Antibody design against a DUF1580 domain-containing protein

This site on the DUF1580 domain-containing protein from a Planctomycetaceae bacterium sets exposed aromatic and aliphatic side chains beside a surface crowded with arginines, so an antibody Fv meets both greasy and positively charged ground in one footprint. All structures and outcomes here are computed predictions, plausible but untested by experiment.

Target sequence: MSIANAETKDLIPLNQAIRTEIPGEPSASTTWRWITRGLAPADDSEPRIRLAVVFVGRQCFTTRSAIREFMERATQARLARMARTQQRSTDVTDAELTAAGLRKPR

Starting Fv: VH: QVHLVQSGAEVKEPGSSVTVSCKASGGSSIIYEISWVRQAPGQGLEWMGGINPFFGFTTSAQRFQGRVTFTADESTTTVYMDLSSLRSDDTAVYYCARQDVPISSFSTQEQDDRKISWGQGTLVTVSS VL: EIVMTQSPATLSLSSGERATLSCRASRSIENDLAWYQQKPGQAPRLLIYDASKRATGFSARFAGSGSGTEFTLTISSLQSEDSAIYYCQQDYDDSFYTFGQGTKVEIK

Backbone model:
């Protein structure tokens, strides 16, 4: 979570970390999105999910743990949002089946 | 806080090129992005692309790829949009929009309010 | 490309009424949806971002909601200064952003 507590030896230049720790070699615009605006949280009341970085002059650094935390939080949020979409689709399907007489009303 | 002043209106012939400039004053951050949005008379907004000078990348909407180029001159705090091979349906008001990102926001967990500054718009008319 | 579709095209209401504007994305954009207000002769202004967060300078009468593919902007008590064109914009795709075609709100 807090990259501010990272020791200097754990800092990796962002471009290097992206190549070695993240599959798919995300574009510069994707990486910029991850460190600034971030990704949608599981619940819209929660903070957006950002890849933690620090700047030293014009250089940008992160840590392996920051990347892993980011990927895990992003994955969990995506799964949570997908589950809500699936539940809404299932509810519509249940209603459609009930209206067609293919399923007992609740 | 950031004020954006765009270059003046232009009348262009089909097949020519135009450069619209967007000069900033009052900005406090070296980390920012500029988006370009155009609006044909009586029509809606159309995103064209943008530039992030600090990270050195540009983006452009598919329909403008090959025709649009974005550049920045940090010494004059000015960004430029160059659109080539103009045709009559490129007649529009062209806007620049800027969002600054404070470096301090990377060390805090606070969500900053999103603020976007817009230029006044530049009318480009392509004669038939 | 993610297509944003707004409805209705024009919403003509009396002062004080509740205005409801719809925006639909062609695929899920999670909560990466902004609303802009544009008055004649002016640049657009950011009104709502992240689907539901109101930008500084706008009254609490403006509220955004929705996620996934369906989004709503509500103006709880329409004022004369709210007469404008409202655009939704997705910023889910890192490579390009798209606007809806706009909804014009008029006071009768």
């Amino acid at each position: 979570m807090s990259i501010a507590n990272a020791e200097t030896k754990d800092l990796i230049p962002l471009n290097q970390a992206i190549r070695t720790e993240i599959p798919g070699e995300p574009s510069a615009s994707t990486t910029w999105r991850w460190i600034t605006r971030g990704l949608a949280p599981a619940d819209d009341s929660e903070p957006r999910i950002r890849l933690a970085v620090v700047f030293v002059g014009r250089q940008c650094f992160t840590t392996r743990s920051a990347i892993r935390e980011f990927m895990e939080r992003a994955t969990q949020a995506r799964l949570a949002r997908m589950a809500r979409t699936q539940q809404r689709s299932t509810d519509v399907t249940d209603a459609e089946l009930t209206a067609a007489g293919l399923r007992k009303p609740r | 806080q950031v004020h954006l002043v765009q270059s003046g209106a232009e009348v262009k012939e089909p097949g020519s090129s135009v450069t619209v400039s967007c000069k900033a004053s009052g900005g406090s951050s070296i980390i920012y992005e500029i988006s370009w949005v155009r609006q044909a008379p009586g029509q809606g907004l159309e995103w064209m692309g943008g530039i992030n000078p600090f990270f050195g990348f540009t983006t452009s909407a598919q329909r403008f790829q090959g025709r649009v180029t974005f550049t920045a001159d940090e010494s004059t705090t000015t960004v430029y949009m160059d659109l080539s091979s103009l045709r009559s349906d490129d007649t529009a008001v062209y806007y620049c929009a800027r969002q600054d990102v404070p470096i301090s926001s990377f060390s805090t967990q606070e969500q900053d309010d999103r603020k976007i500054s817009w230029g006044q718009g530049t009318l480009v008319t392509v004669s038939s | 490309e993610i297509v944003m579709t707004q409805s209705p095209a024009t919403l003509s209401l009396s002062s004080g009424e509740r205005a409801t504007l719809s925006c639909r994305a062609s695929r899920s954009i999670e909560n990466d949806l902004a609303w802009y207000q544009q008055k004649p002769g002016q640049a657009p202004r950011l009104l709502i971002y992240d689907a539901s967060k109101r930008a500084t300078g706008f009254s609490a009468r403006f509220a955004g909601s929705g996620s996934g593919t369906e989004f709503t902007l509500t103006i709880s008590s329409l004022q004369s200064e709210d007469s404008a064109i409202y655009y939704c914009q997705q910023d889910y795709d890192d490579s390009f952003y798209t606007f809806g075609q706009g909804t014009k709100v008029e006071i009768k």

HC and LC mark the binder's heavy and light chains, and numbering is sequential along each chain. Initially, the HC loops gather around target Trp32 and Phe55, while the LC loops face target Arg33, Arg37, Arg48 and Arg78. Each trial modifies the baseline, the best design so far.

Trial 1 combines HC F55L and LC D32Y. HC Phe55 rests against target Trp32, Ile35 and Phe55, and LC Asp32 forms salt bridges with target Arg33, Arg37 and Arg48. The pair is predicted to weaken binding and is dropped. The leucine reaches only target Trp32, while the tyrosine lies against target Arg33 and Ala40, hydrogen bonding to the latter's backbone. Lost charge pairing and thinner hydrophobic cover could both contribute.

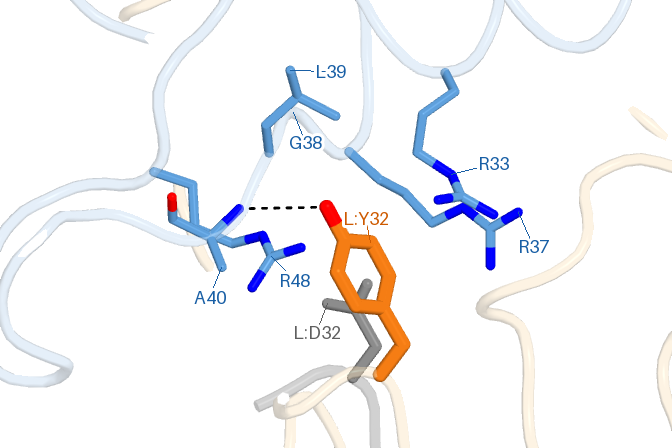
LC D32Y near target Arg33, Arg37, Ala40 and Arg48, with the old side chain gray, the new one orange and target residues blue. Here and below, any dashes link polar atoms that lie close in one sampled model; the text counts only contacts that most of the models share.

Trial 2 makes HC R114H and LC D94K. HC Arg114 sits near the like charge of target Arg37; LC Asp94 hydrogen bonds to target Thr30 and pairs with target Arg33. Affinity is expected to fall sharply, so the baseline stands. The model cannot place this variant reliably, leaving its contacts unknown, though a lysine facing an arginine is a plausible source of repulsion.

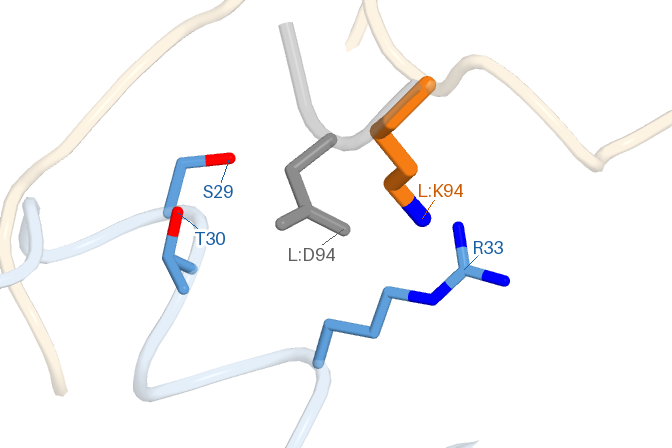
LC D94K with target Ser29, Thr30 and Arg33.

Trial 3 introduces HC N52G and HC F55S in CDR-H2. Both original residues contact target Trp32, and the phenylalanine also covers target Ile35 and Phe55. The result is computed to be strongly unfavorable and is discarded. Glycine makes no lasting contact and serine keeps only target Trp32, suggesting that these small residues leave the hydrophobic patch poorly covered.

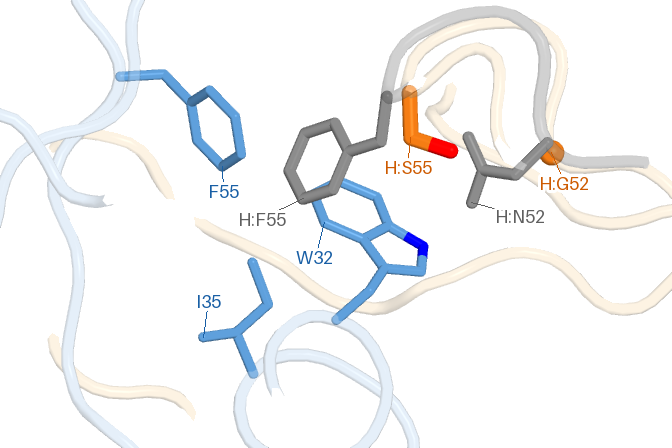
HC N52G and F55S beside target Trp32, Ile35 and Phe55.

Trial 4 pairs HC V101F with LC S95P. HC Val101, in CDR-H3, lies on target Trp32 and Thr36, whereas LC Ser95 has no stable partner on the target. These substitutions are predicted to be helpful, and both enter the baseline. The phenylalanine meets the same residues as the valine, and the proline grazes target Ser29. HC Phe106 gains contact with target Trp32 and a backbone hydrogen bond to target Val53, although LC Asp32 and Asp50 lose their bridges to target Arg37. Fuller packing by the ring, a stiffer CDR-L3, or both may explain the gain.

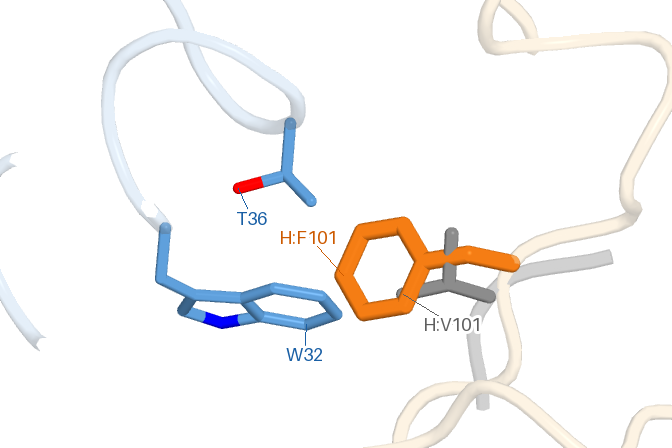
HC V101F with target Trp32 and Thr36.

Trial 5 brings HC T108R and HC D113E to CDR-H3. HC Thr108 makes a backbone hydrogen bond to target Arg50, and HC Asp113 has no persistent target contact. The change is predicted to be harmless but offers no gain, and is not kept. The arginine only brushes target Arg50 and the glutamate stays unengaged, so neither side chain seems to contribute much.

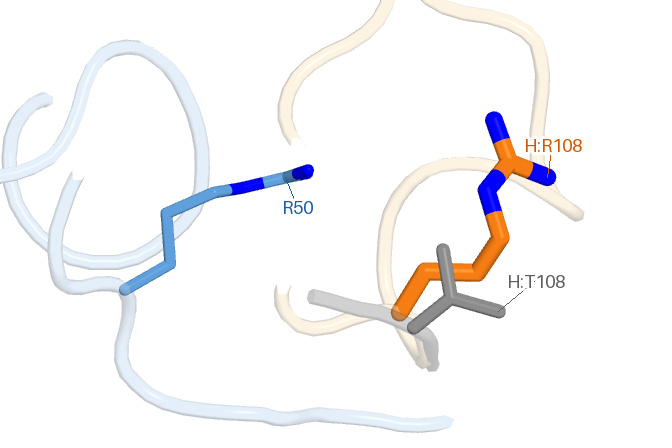
HC T108R near target Arg50.

Trial 6 applies LC D91N and LC P95R in CDR-L3. LC Asp91 holds target Arg37 through a salt bridge and a backbone hydrogen bond, while LC Pro95 skims target Ser29. Predicted binding is essentially unchanged, and the baseline stays. The asparagine keeps the backbone bond and trades the bridge for a hydrogen bond, which may compensate. The new arginine scarcely reaches target Ser29.

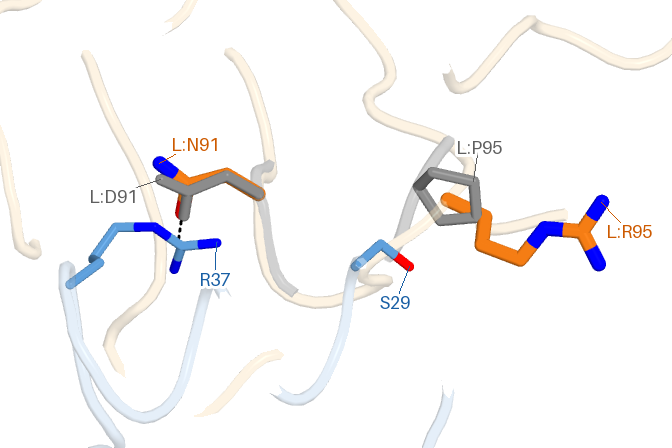
LC D91N and P95R with target Arg37 and Ser29.

Trial 7 consists of HC F57T and HC R114K. HC Phe57 spans target Ala28, Ser29 and Trp32, and HC Arg114 lightly touches target Arg37. The pair is expected to reduce affinity and is set aside. Threonine retains just a glancing contact with target Ala28, while lysine sits much as arginine does. Loss of the aromatic packing is therefore the likelier cause, though it is not tested alone.

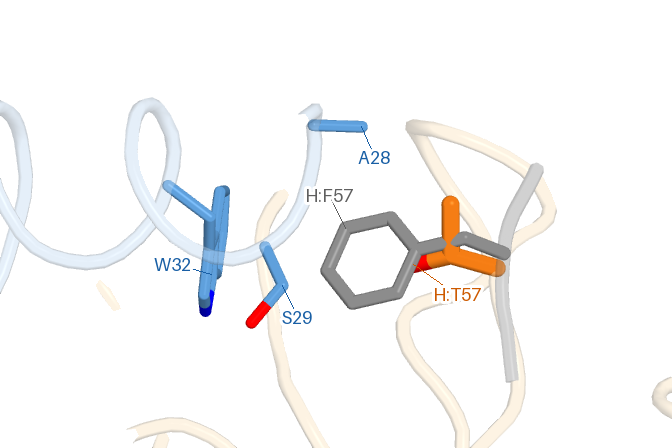
HC F57T beside target Ala28, Ser29 and Trp32.

Trial 8 makes HC S107R and HC Q109P. The serine grazes target Ile3, Val53 and Val54, and the glutamine grazes target Pro47 and Arg73. The effect is computed to be neutral, and neither is adopted. The arginine finds no steady partner, the proline brushes target Arg50, and HC Phe106 loses its backbone bond to target Val53. These contacts appear dispensable.

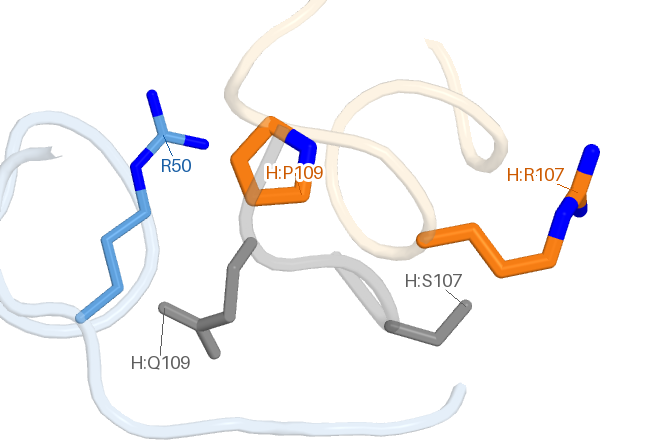
HC S107R and Q109P near target Arg50, with the old binder laid onto the new pose.

Trial 9 joins HC F101Y to LC D91N. HC Phe101 covers target Trp32 and Thr36, and LC Asp91 bridges to target Arg37. Affinity is expected to stay about level, so the baseline is retained. Tyrosine preserves the packing, and asparagine again hydrogen bonds to target Arg37. Either ring apparently suits HC position 101.

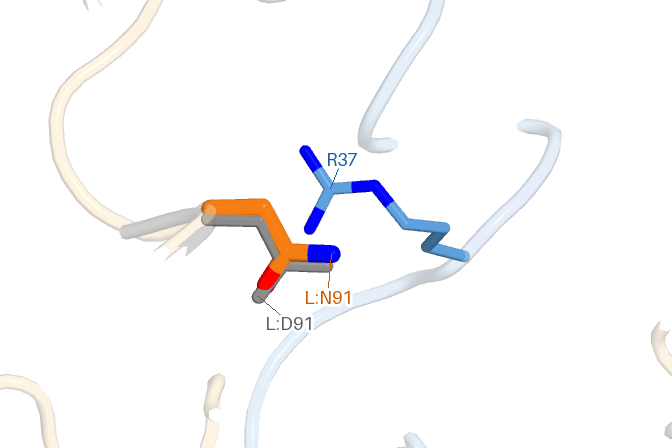
LC D91N with target Arg37.

Trial 10 introduces HC Q111P and LC E30D. HC Gln111 lies against target Arg48 and hydrogen bonds to its backbone; LC Glu30, in CDR-L1, touches target Ala40 and Arg81 and bridges to target Arg78. Together they are predicted to strengthen binding, and both are carried forward. The aspartate bridges to both target Arg78 and Arg81, and the proline settles against target Arg50. Framework residue LC Ser67 gains hydrogen bonds to target Asp44 and Arg81, though the backbone bond between HC Phe106 and target Val53 goes. The shorter acid may position its charge better, and proline may steady CDR-H3, but their shares cannot be separated.

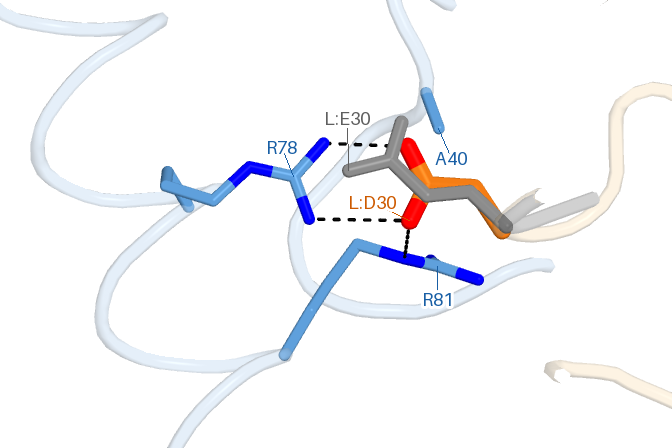
LC E30D among target Ala40, Arg78 and Arg81.

Trial 11 combines HC S105N and LC D30Y. HC Ser105 makes a backbone hydrogen bond to target Arg50, and LC Asp30 pairs with target Arg78 and Arg81. This variant is predicted to be very harmful and is dropped. The tyrosine lies against both arginines without balancing their charge, and the asparagine loses the backbone bond, merely skimming target Val54. Either loss could underlie the decline.

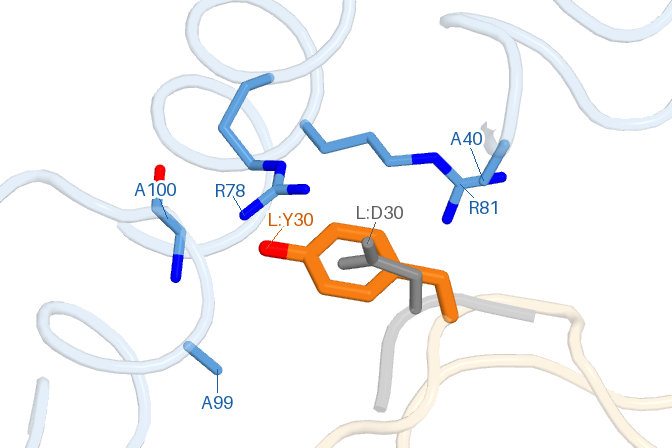
LC D30Y with target Ala40, Arg78 and Arg81.

Trial 12 makes LC D30H and LC P95M, replacing the aspartate that bridges target Arg78 and Arg81 and the proline that grazes target Ser29. A large reduction in affinity is expected, and the baseline holds. Histidine hydrogen bonds to target Arg81 but forms no salt bridge, methionine brushes target Trp32, and LC Ser67 loses its hydrogen bonds. Taken with the tyrosine result, this suggests that negative charge matters at LC position 30.

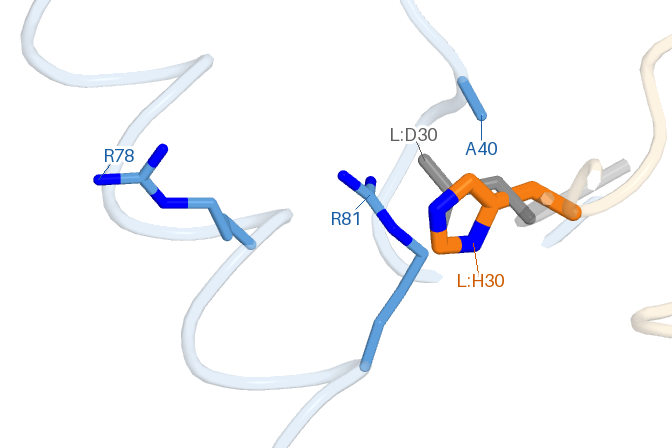
LC D30H beside target Ala40, Arg78 and Arg81.

Trial 13 pairs HC F106Q with HC R114D. HC Phe106 nestles among target Trp32, Ile35, Thr36, Val53 and Phe55, while HC Arg114 lies close to target Arg37. The combination is computed to be unfavorable and is not kept. Neither new residue makes a lasting target contact, and the binder shifts. Removing a hydrophobic anchor probably outweighs any relief of charge repulsion.

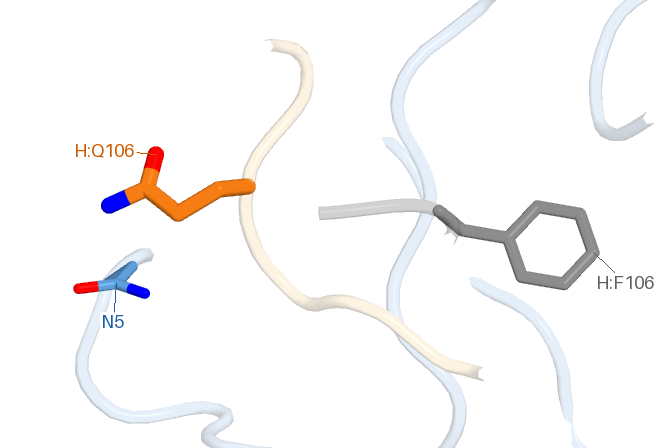
HC F106Q with target Asn5, the old binder laid onto the new pose.

Trial 14 applies HC T59Y and LC D32W. HC Thr59 only just reaches target Ser29, and LC Asp32 bridges to target Arg33 and Arg48. Binding is predicted to weaken greatly, so both are discarded. The tyrosine is unengaged, while the tryptophan spreads over target Arg33, Arg37 through Ala40, and Arg48. The binder moves, and HC Phe106 leaves target Ile35 and Thr36. As in trial 1, a bulky neutral ring seems a poor replacement for this acid, however much surface it touches.

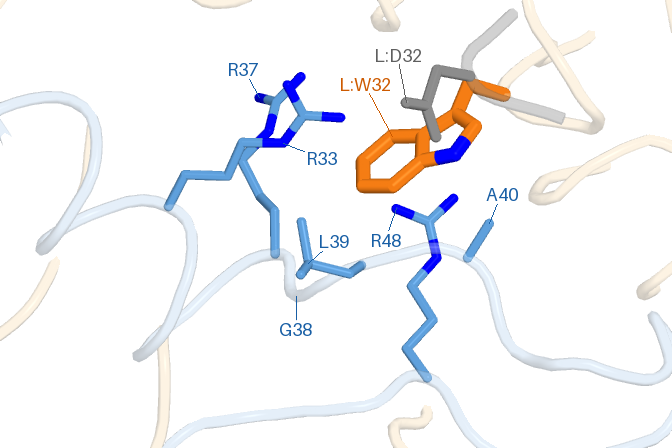
LC D32W among target Arg33, Arg37, Gly38, Leu39, Ala40 and Arg48.

Trial 15 introduces HC E33S and HC E110P. HC Glu33, in CDR-H1, hydrogen bonds to target Trp32, and HC Glu110 rests on target Pro47. The substitutions are predicted to be harmful and are left out. Serine hardly reaches target Trp32. Proline contacts target Thr36 and makes a backbone hydrogen bond to target Arg50, but HC Ser105 loses its own bond there and HC Phe106 loses target Ile35 and Thr36. The missing tryptophan hydrogen bond and a rearranged CDR-H3 are both plausible causes.

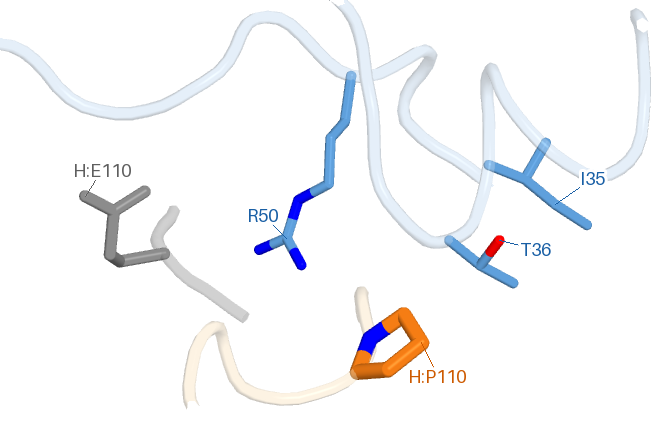
HC E110P near target Ile35, Thr36 and Arg50, with the old binder laid onto the new pose.

The best design is the trial 10 baseline, carrying HC V101F, HC Q111P, LC E30D and LC S95P. It is computed to be far more favorable than the start, and its interface is modelled with confidence.

Final Fv: VH: QVHLVQSGAEVKEPGSSVTVSCKASGGSSIIYEISWVRQAPGQGLEWMGGINPFFGFTTSAQRFQGRVTFTADESTTTVYMDLSSLRSDDTAVYYCARQDFPISSFSTQEPDDRKISWGQGTLVTVSS VL: EIVMTQSPATLSLSSGERATLSCRASRSIDNDLAWYQQKPGQAPRLLIYDASKRATGFSARFAGSGSGTEFTLTISSLQSEDSAIYYCQQDYDDPFYTFGQGTKVEIK

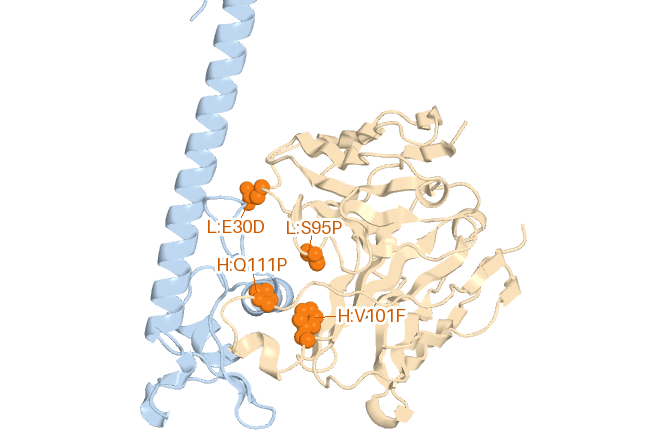
The final complex, with the target pale blue, the binder pale orange and side chains that differ from the start as orange spheres.

Because the substitutions all come in pairs, preferences at single positions remain inferences. The predictions favor aromatic cover over the patch around target Trp32, Ile35, Thr36 and Phe55: phenylalanine at HC positions 55, 57 and 106, and phenylalanine or tyrosine at HC 101, supported by HC Glu33 and Asn52. They favor acids facing the arginines, with LC Asp30 at target Arg78 and Arg81, LC Asp32 at target Arg33 and Arg48, and LC Asp94 at target Arg33. LC 91 accepts aspartate or asparagine, and prolines at HC 111 and LC 95 accompany the gains. The predictions disfavor smaller or polar replacements for HC Phe55, Phe57 and Phe106, a positive charge at LC 94, and aromatic rings in place of the acids at LC 30 and 32.